Researcher: The binder covers a stretch of helices and adjoining loops on gacA, a Rho GTPase-activating protein from Dictyostelium discoideum.

The target sequence is: MGSSSSKSSSSVTVASSIDYKAKPTIDELGTSNYSGGLEVSKNLLDFNLGEKPCPLKSVVQDQFTISNSSKTKLKFHFEPLQPKEFQLSFSPTSGSLDKGKSKTIKVKLMVNQKINTNHKVVLRVEGGASHFLTVKIRCETGVFGVDPNTLEHVEDEGFRVPYILALMKRSLIDNGGLQQEGIFRLAGEQTEIKRLKEAMNRNDFTSSTDINTVASLIKIWYRELPTPILNSIPTEKIFYSTDIDECVQSAKNLPEPQKSLLDWLMHLLLMVSSFSDVNKMTAQNLAIVVAPNLYDVSSSNPMEGLVLSQKCVQFLHNVLSHKVAVHKRESVAYEVLS

The starting binder, a nanobody, is: QVQLVETGGGLVQPGGSLRLSCTASGFTFSSYWMNWVRQAPGKGLEWLSVISGSGGSTYYADSVKGRFTISRDNAKNTLYLQMNSLQPDDTAVYFCARGETRSSGWFYYFEYWGQGTQVTVSS

Here is the predicted structure of the unmutated complex.
């Protein structure tokens, strides 16, 4: 890299905005390889977090070494940039390096939102040439298999839920899903499920006429949660309670976000069951096909697994039946008062 | 893709017999445990029986044990249910369903179902 640099005041620095599509210029990459005193072991920090969803709001780390090959002590500091989309820090942020000495720089990155960018970092050196480092960040936040608290939430019929659930419900309802025979029981085509899931993970989904695929993806969304929403309920209460009021109380005692996610789903299933004469999906049928997506437990053999699944179905059926009963009472009370 | 098609339903007198078939396509049939489930008019789904992928293990609900026999022919990708001593309360739509497991082990559930075949037991 050419050994030209200038000092500037950085007391008030606007954080660089993340340009998701920006490409580095040749000057940023080509000139960073030339130095007159401070050497860096690498000038590319690649935080390509792989094919899986990026762990938003989790710290990832890398490191590199700086070495002083000059005959004088060198002072260094990293220019402080604070983009909204991520937090990037260097440890140490500044210091001195005697001739012939080396120091490891630890780099921490926390990504706050979906981003695909090459971010430029300036390592300023007093008494030598400055360096440009490229931090390559690729964090594609999917909507499946992630902590729901990392997703954008919307209000949907009084429930705060991840936006993707609201879109999937809207797609079902707008395309006649409530009247679709076998909805939630009949699976979508495997190829279409994969295609739509990938579109959702790219934030490229608004609606689909393929009712069974969207219904399958609602179940898959719950099934792929890092912690299934009913797993917070003590085993005794989910598998051995025979009392509807106990099941309802256990559901009410769920922590957020599990409680809101369950309540939203129960409301959707309530709507589906209200058309059971047409769609053939009673509250019992919906519990059978939906409940196994909400709970996961190790079992010693397939028969034990089936028995536990049936117990989970009964738990969910009790919660859903309560919702149906409450809805009917509220509808009757409204008619009487109006 | 994954398809399950039930056949063999119909009208039968009490005490009679029927054999249901479920033809599978779009997956490796022998790799999956297969199930029969029924839904009587106005009632919920009732699990009846399961058979292992090889056919070596079978299990039955108490309501049908001794009267119903599950079997499979992996060369024909076909699941069977032999129903004997049928009674009016066996009247239902009968479904075959592919058994699924979760990542933590043997927690069974059903994702793929057939359209069902009607069995009516009436004098």
């Amino acid at each position: 890299m050419g050994s030209s640099s200038s000092k500037s005041s950085s007391s008030v620095t606007v954080a660089s905005s993340i340009d998701y599509k920006a490409k580095p210029t040749i000057d940023e990459l080509g000139t960073s390889n030339y130095s007159g005193g401070l050497e860096v072991s690498k000038n590319l920090l690649d935080f390509n977090l792989g094919e899986k969803p990026c762990p938003l709001k989790s710290v990832v780390q890398d490191q590199f070494t700086i070495s002083n090959s000059s005959k004088t002590k060198l002072k260094f500091h990293f220019e402080p940039l604070q983009p909204k989309e991520f937090q990037l820090s260097f440890s140490p942020t500044s210091g001195s390096l005697d001739k012939g000495k080396s120091k490891t720089i630890k780099v921490k990155l926390m990504v706050n939102q979906k981003i695909n960018t090459n971010h430029k970092v300036v390592l300023r050196v007093e008494g030598g040439a400055s360096h440009f480092l490229t931090v390559k960040i690729r964090c594609e936040t999917g909507v499946f298999g992630v902590d729901p608290n990392t997703l954008e939430h919307v209000e949907d019929e009084g429930f705060r839920v991840p936006y993707i659930l609201a879109l999937m419900k809207r797609s079902l309802i707008d395309n006649g899903g409530l009247q679709q025979e076998g909805i939630f029981r009949l699976a979508g085509e495997q190829t279409e499920i994969k295609r739509l899931k990938e579109a959702m993970n790219r934030n490229d989904f608004t609606s689909s006429t393929d009712i069974n695929t969207v219904a399958s993806l609602i179940k898959i969304w719950y099934r792929e949660l890092p912690t299934p929403i009913l797993n917070s309920i003590p085993t005794e209460k989910i598998f051995y309670s025979t009392d509807i009021d106990e099941c309802v109380q256990s559901a009410k005692n769920l922590p957020e976000p599990q409680k809101s996610l369950l309540d939203w789903l129960m409301h959707l299933l309530l709507m589906v069951s209200s058309f059971s004469d047409v769609n053939k999906m009673t509250a019992q049928n919906l519990a059978i096909v939906v409940a196994p997506n909400l709970y996961d437990v190790s079992s010693s053999n397939p028969m034990e697994g089936l028995v536990l699944s049936q117990k989970c179905v009964q738990f969910l059926h009790n919660v859903l039946s309560h919702k149906v009963a409450v809805h009917k009472r509220e509808s009757v009370a409204y008619e009487v008062l109006s | 893709q994954v398809q399950l098609v039930e056949t063999g339903g119909g009208l039968v007198q009490p005490g009679g017999s029927l054999r249901l078939s479920c033809t599978a396509s779009g997956f490796t049939f022998s790799s999956y445990w297969m199930n029969w489930v029924r839904q009587a008019p106005g009632k919920g789904l009732e699990w009846l029986s399961v058979i292992s992928g090889s056919g070596g293990s079978t299990y039955y609900a108490d309501s049908v044990k001794g009267r119903f026999t599950i079997s499979r022919d992996n060369a024909k990708n076909t699941l069977y249910l032999q129903m004997n001593s049928l009674q009016p309360d066996d009247t239902a739509v009968y479904f075959c369903a592919r058994g699924e497991t979760r990542s933590s082990g043997w927690f069974y559930y059903f994702e793929y179902w057939g359209q069902g075949t009607q069995v009516t037991v009436s004098s």

How do they meet?

Modeller: Every structure and outcome here is computed, with nothing measured in an assay. Numbering runs sequentially along each chain, without an antibody scheme. The binder's CDR3 loop supplies much of the interface, spanning the target's charged Lys219, Arg223 and Asp296 and a largely nonpolar surface around Pro292 and Leu306. Binder framework residues cover the target's Arg185, Asn285 and Ile288.

Researcher: Are R102G and S104I, together, gain-of-affinity substitutions?

Modeller: No, predicted affinity drops sharply, and the starting design remains the current lead. In CDR3, Arg102 forms a salt bridge with target Asp296 and hydrogen bonds to the target backbone, while Ser104 bonds to target Asp296, Val297 and Ser298. Glycine and isoleucine lack those polar side chains, which may explain the loss. The candidate cannot be placed reliably, so its contacts are unknown.

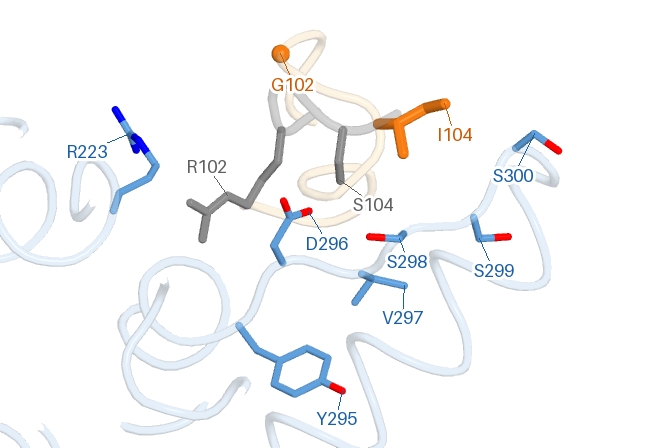
R102G and S104I are shown near target Arg223 and Asp296, with old side chains gray, new ones orange and target residues blue. The close-ups each come from a single predicted structure, whose polar contacts are dashed; the text follows the consensus of the predictions, so the two can differ.

Researcher: Is the candidate with T28E, W106Y and F110W worth pursuing?

Modeller: Not for binding, which is predicted to be about unchanged, so the current lead stays. In CDR3, Tyr106 keeps tryptophan's contacts with target Ser299, Asn301 and Pro302, adding Ser300 and a backbone hydrogen bond to Ser299. Trp110 rests against target Ile288, Pro292 and Leu306, where phenylalanine only grazes Leu306. Position 28, in CDR1, has no lasting contact either way. The added contacts bring no evident net benefit.

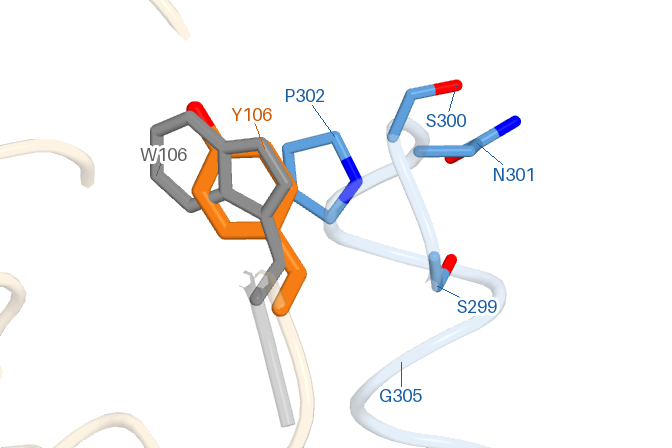
W106Y is shown beside the target loop from Ser299 to Pro302.

Researcher: What is the expected outcome of V50S, R98K and F110W?

Modeller: Probably diminished binding, so the candidate is set aside. Trp110 reaches target Ile288, Pro292 and Ser309, but binder Tyr112 loses its hydrogen bond to target Gln190. Ser50 in CDR2 brushes target Leu306, where valine has no stable contact, and position 98 in CDR3 has none before or after. Those two substitutions might disturb the support for CDR3, though neither is isolated.

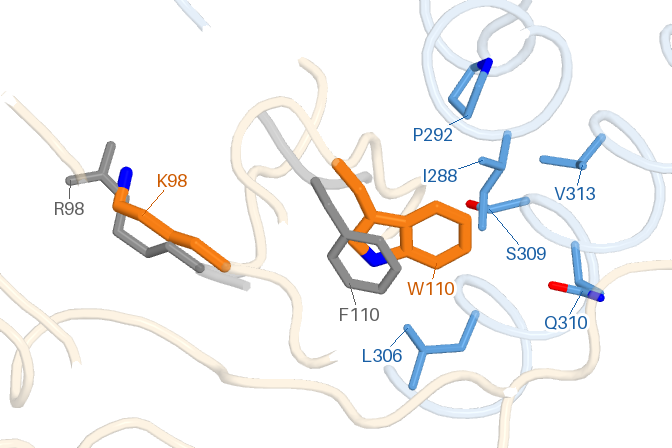
F110W and R98K are shown with target residues including Ile288, Pro292 and Ser309.

Researcher: What's the effect of just W106Y and F110W?

Modeller: Positive, by prediction, and this becomes the current lead. Tyr106 adds target Ser300 to its loop contacts and Trp110 meets target Ile288, although some contacts elsewhere lapse, including binder Trp113 with Ile288. The new rings may fit the surface better, but neither can take sole credit. The earlier candidate with this pair differs only by T28E, suggesting that glutamate cancels the gain for reasons the contacts don't show.

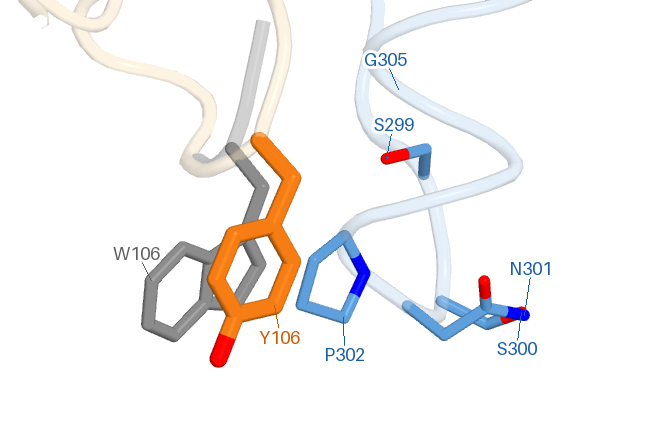
W106Y is shown with target Ser299, Ser300, Asn301 and Pro302.

Researcher: What happens to affinity when Y109W and W110F are introduced?

Modeller: Computed affinity holds steady, and the current lead is kept. In CDR3, Trp109 lies against target Arg223 and Pro292 as tyrosine does, but loses the hydrogen bond to Arg223. Phe110 still meets target Ile288. Aromatic packing at 109 may therefore matter more than that bond.

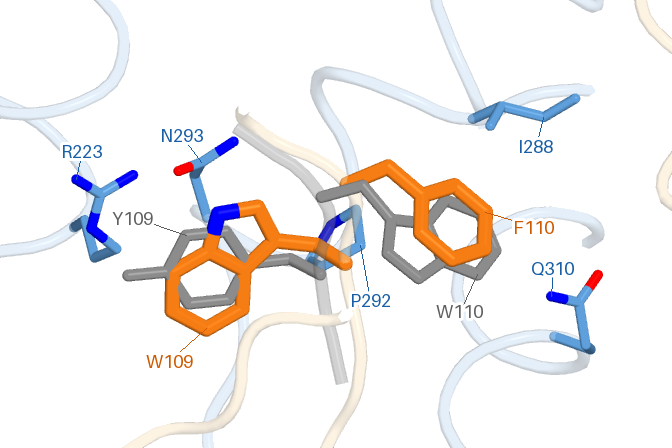
Y109W and W110F are shown near target Arg223, Ile288 and Pro292.

Researcher: Compared with the current lead, does S103P improve binding?

Modeller: No, modelled binding is on a par, and serine stays. This CDR3 position only skims target Asp296, and proline also skims target Ser3. Contacts appear with the target's Met1, while binder Trp47 and Trp110 lose some packing. The loop seems to tolerate proline's rigidity without profiting from it.

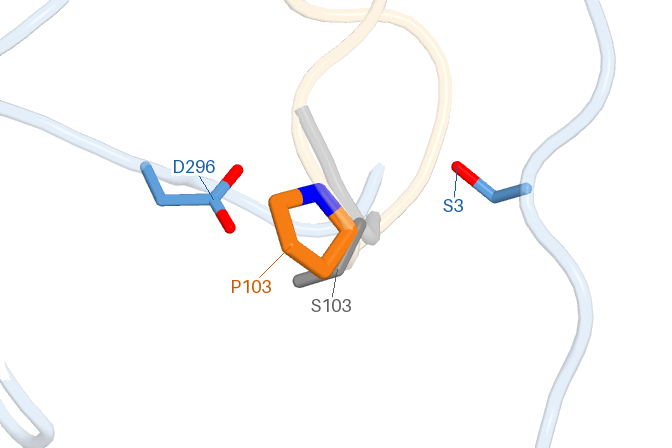
S103P is shown with target Ser3 and Asp296.

Researcher: Do F107W and W110F give a gain in affinity?

Modeller: No, they reduce predicted affinity and are dropped. Phe107 in CDR3 occupies a pocket lined by target Pro292, Tyr295, Val297, Leu308, Ser309 and Cys312. Tryptophan adds target Phe239 and Asp296, plus hydrogen bonds to the target backbone. Phe110 gives up target Ile288 and only grazes Leu306. The larger ring may crowd the pocket, or the lost packing at 110 may be the cost.

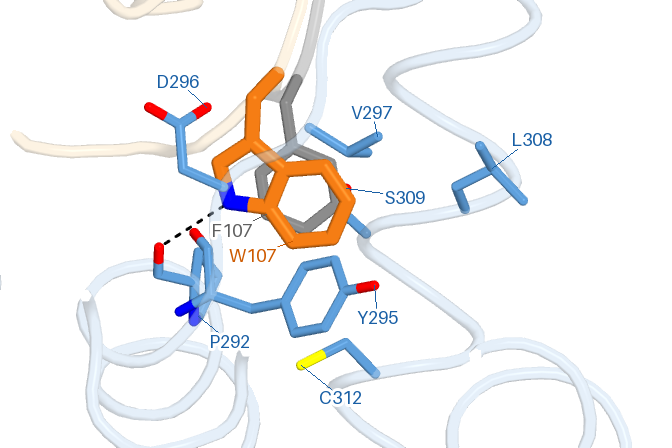
F107W is shown among target Pro292, Tyr295, Val297, Leu308 and Cys312.

Researcher: Is the candidate with S104T and Y108F worth pursuing?

Modeller: Yes, it is predicted to bind better and becomes the current lead. Within CDR3, Thr104 keeps the hydrogen bond to target Asp296 and adds one from its backbone to Ser298. Phe108 leaves target Gly305, stays against Leu306 and gains a backbone bond to Ser309. Binder Glu111 loses its salt bridge to target Arg223. Branched threonine may steady the loop, and phenylalanine may suit its nonpolar neighbour, but their contributions can't be separated.

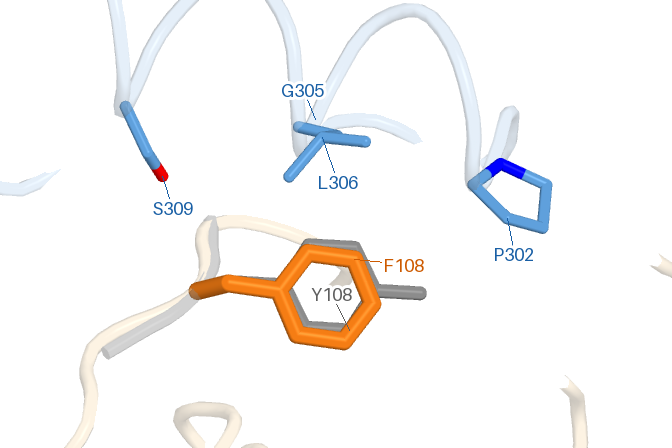
Y108F is shown near target Gly305, Leu306 and Ser309.

Researcher: What binding outcome is expected from V50L?

Modeller: Improved binding is expected, making this the current lead. Leucine, like valine, makes only glancing contact with target Leu306, while binder Gln115 gains contact with target Leu186 elsewhere. The local contacts don't explain the gain. Perhaps leucine fills space within the binder and supports its binding face.

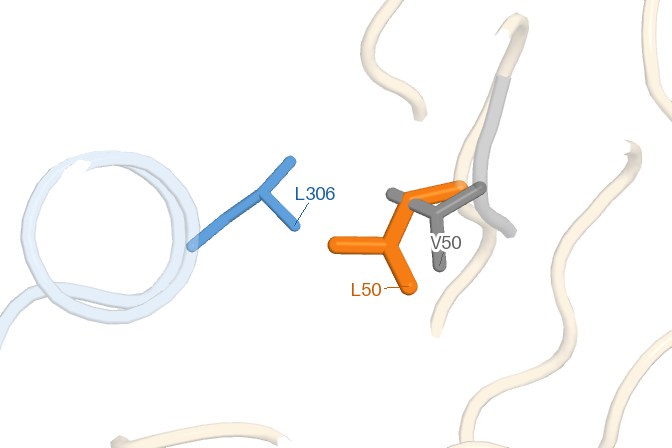
V50L is shown beside target Leu306.

Researcher: How do L50V, T101I and T104S affect binding?

Modeller: Negatively, in the prediction, so none is kept. Ser104 bonds to target Asp296, Val297 and Ser298, whereas threonine in the current lead bonds only to Ser298. Position 101 in CDR3 has no persistent contact either way, and Val50 still brushes target Leu306. Undoing the favorable V50L plausibly contributes, and extra hydrogen bonds don't rescue the candidate.

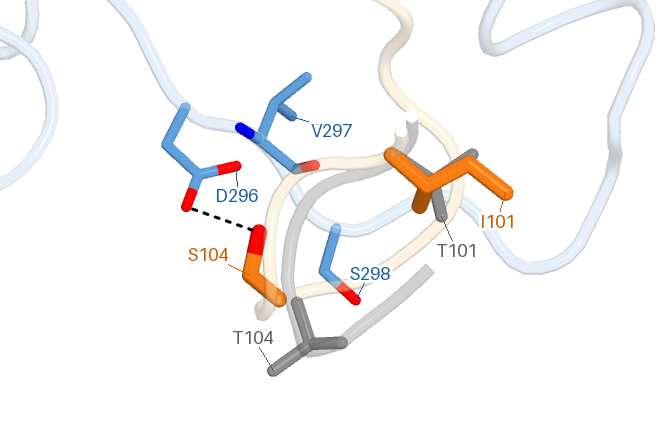
T104S and T101I are shown with target Asp296, Val297 and Ser298.

Researcher: What happens to affinity with S31D and L50I?

Modeller: Predicted affinity falls, and the current lead stands. Neither serine nor aspartate at 31, in CDR1, holds a target contact, and Ile50 grazes target Leu306 much as leucine does. The contacts leave open whether the new charge or the altered branching is responsible.

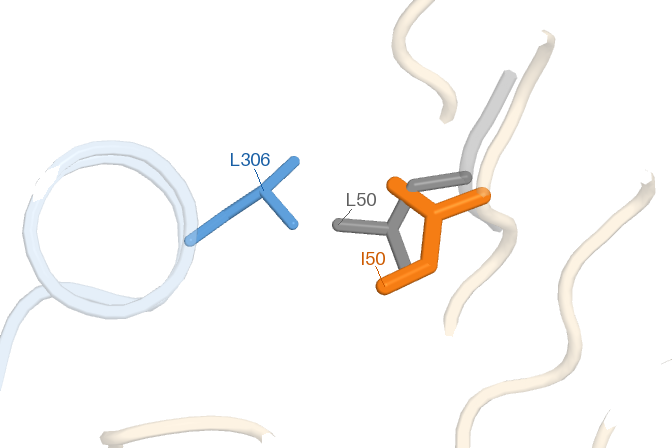
L50I is shown next to target Leu306.

Researcher: Against the current lead, does S31Y with L50I improve binding?

Modeller: No, computed binding declines, so these are dropped too. Tyr31 finds no stable target contact, Ile50 stays marginal, and binder Trp110 and Gln115 lose their contacts with target Leu306 and Leu186, respectively. Both Ile50 candidates fare worse, hinting that branching near the backbone, shared by valine, fits poorly here. Both also alter position 31, so that remains an inference.

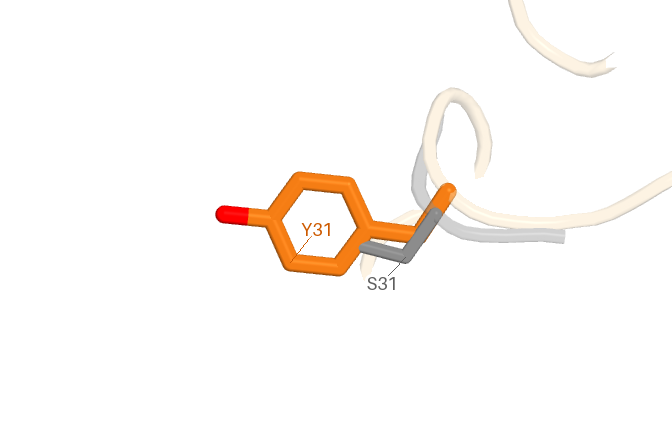
S31Y is shown with no target residue close enough to draw.

Researcher: Is F107V a gain-of-affinity substitution?

Modeller: No, it greatly reduces predicted affinity, and phenylalanine stays. Of the whole target pocket, valine reaches only Val297. The binder shifts, separating its Phe95 from target Arg185 and its Trp110 from target Pro292. Valine appears too small to anchor the loop.

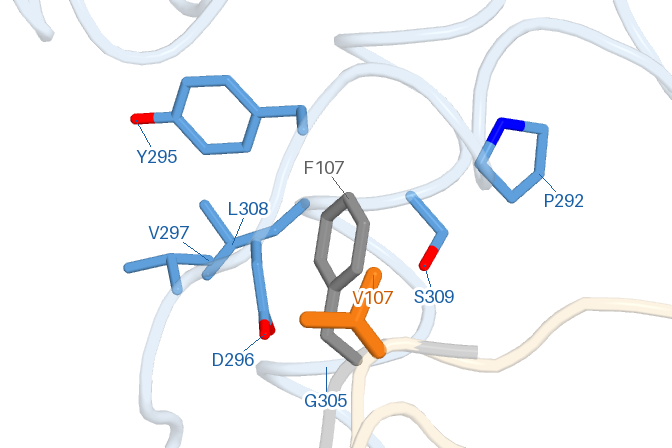
F107V is shown with target Pro292, Tyr295, Val297 and Leu308.

Researcher: Is the Y59F candidate worth pursuing?

Modeller: Not for binding, which is modelled as about the same, so tyrosine stays. Either ring at this CDR2 position lies against target Pro302 and Met303, suggesting that the hydroxyl adds little. Binder Trp110 loses some packing without an evident penalty.

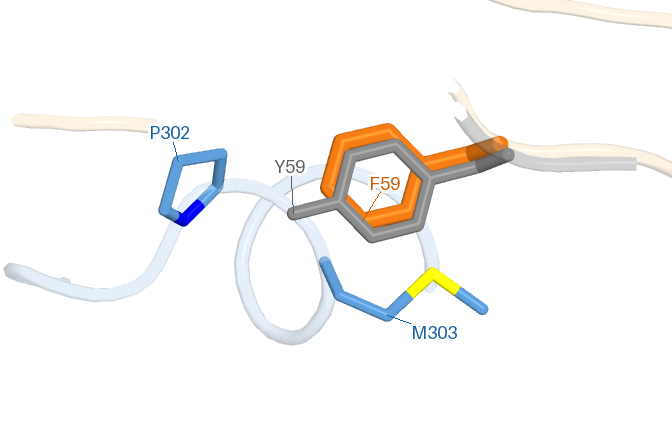
Y59F is shown beside target Pro302 and Met303.

Researcher: Which design is best overall?

Modeller: The one carrying V50L, S104T, W106Y, Y108F and F110W. It is predicted to bind far better than the start, with a confidently modelled interface.

Its sequence is: QVQLVETGGGLVQPGGSLRLSCTASGFTFSSYWMNWVRQAPGKGLEWLSLISGSGGSTYYADSVKGRFTISRDNAKNTLYLQMNSLQPDDTAVYFCARGETRSTGYFFYWEYWGQGTQVTVSS

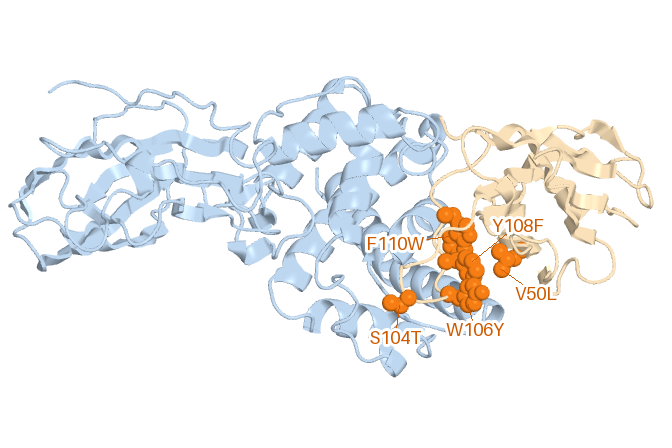
The final complex is shown with the target pale blue, the binder pale orange and side chains that differ from the start as orange spheres.

Researcher: What does this target want from a binder?

Modeller: The predictions favor an aromatic CDR3, with Phe107 filling the pocket between target Pro292 and Leu308. Tyr106 along the target's Ser299 loop and Trp110 beside its Ile288 help as a pair, as do Thr104 near target Ser298 and Phe108 against target Leu306. Leucine is preferred at binder position 50 despite scant target contact.

Polar partners complete the interface, with Arg102 at target Asp296 and Glu111 at target Lys219. Framework Gln39, Leu45, Phe95 and Trp113 cover the target's Arg185, Asn285 and Ile288, though these and Glu111 are untested by substitution. Binder positions 59 and 109 tolerate the other aromatic rings tried.

The predictions argue against shrinking Phe107 or stripping the polar side chains from 102 and 104 together. Less directly, they disfavor tryptophan at 107, isoleucine or serine at 50, and glutamate at 28.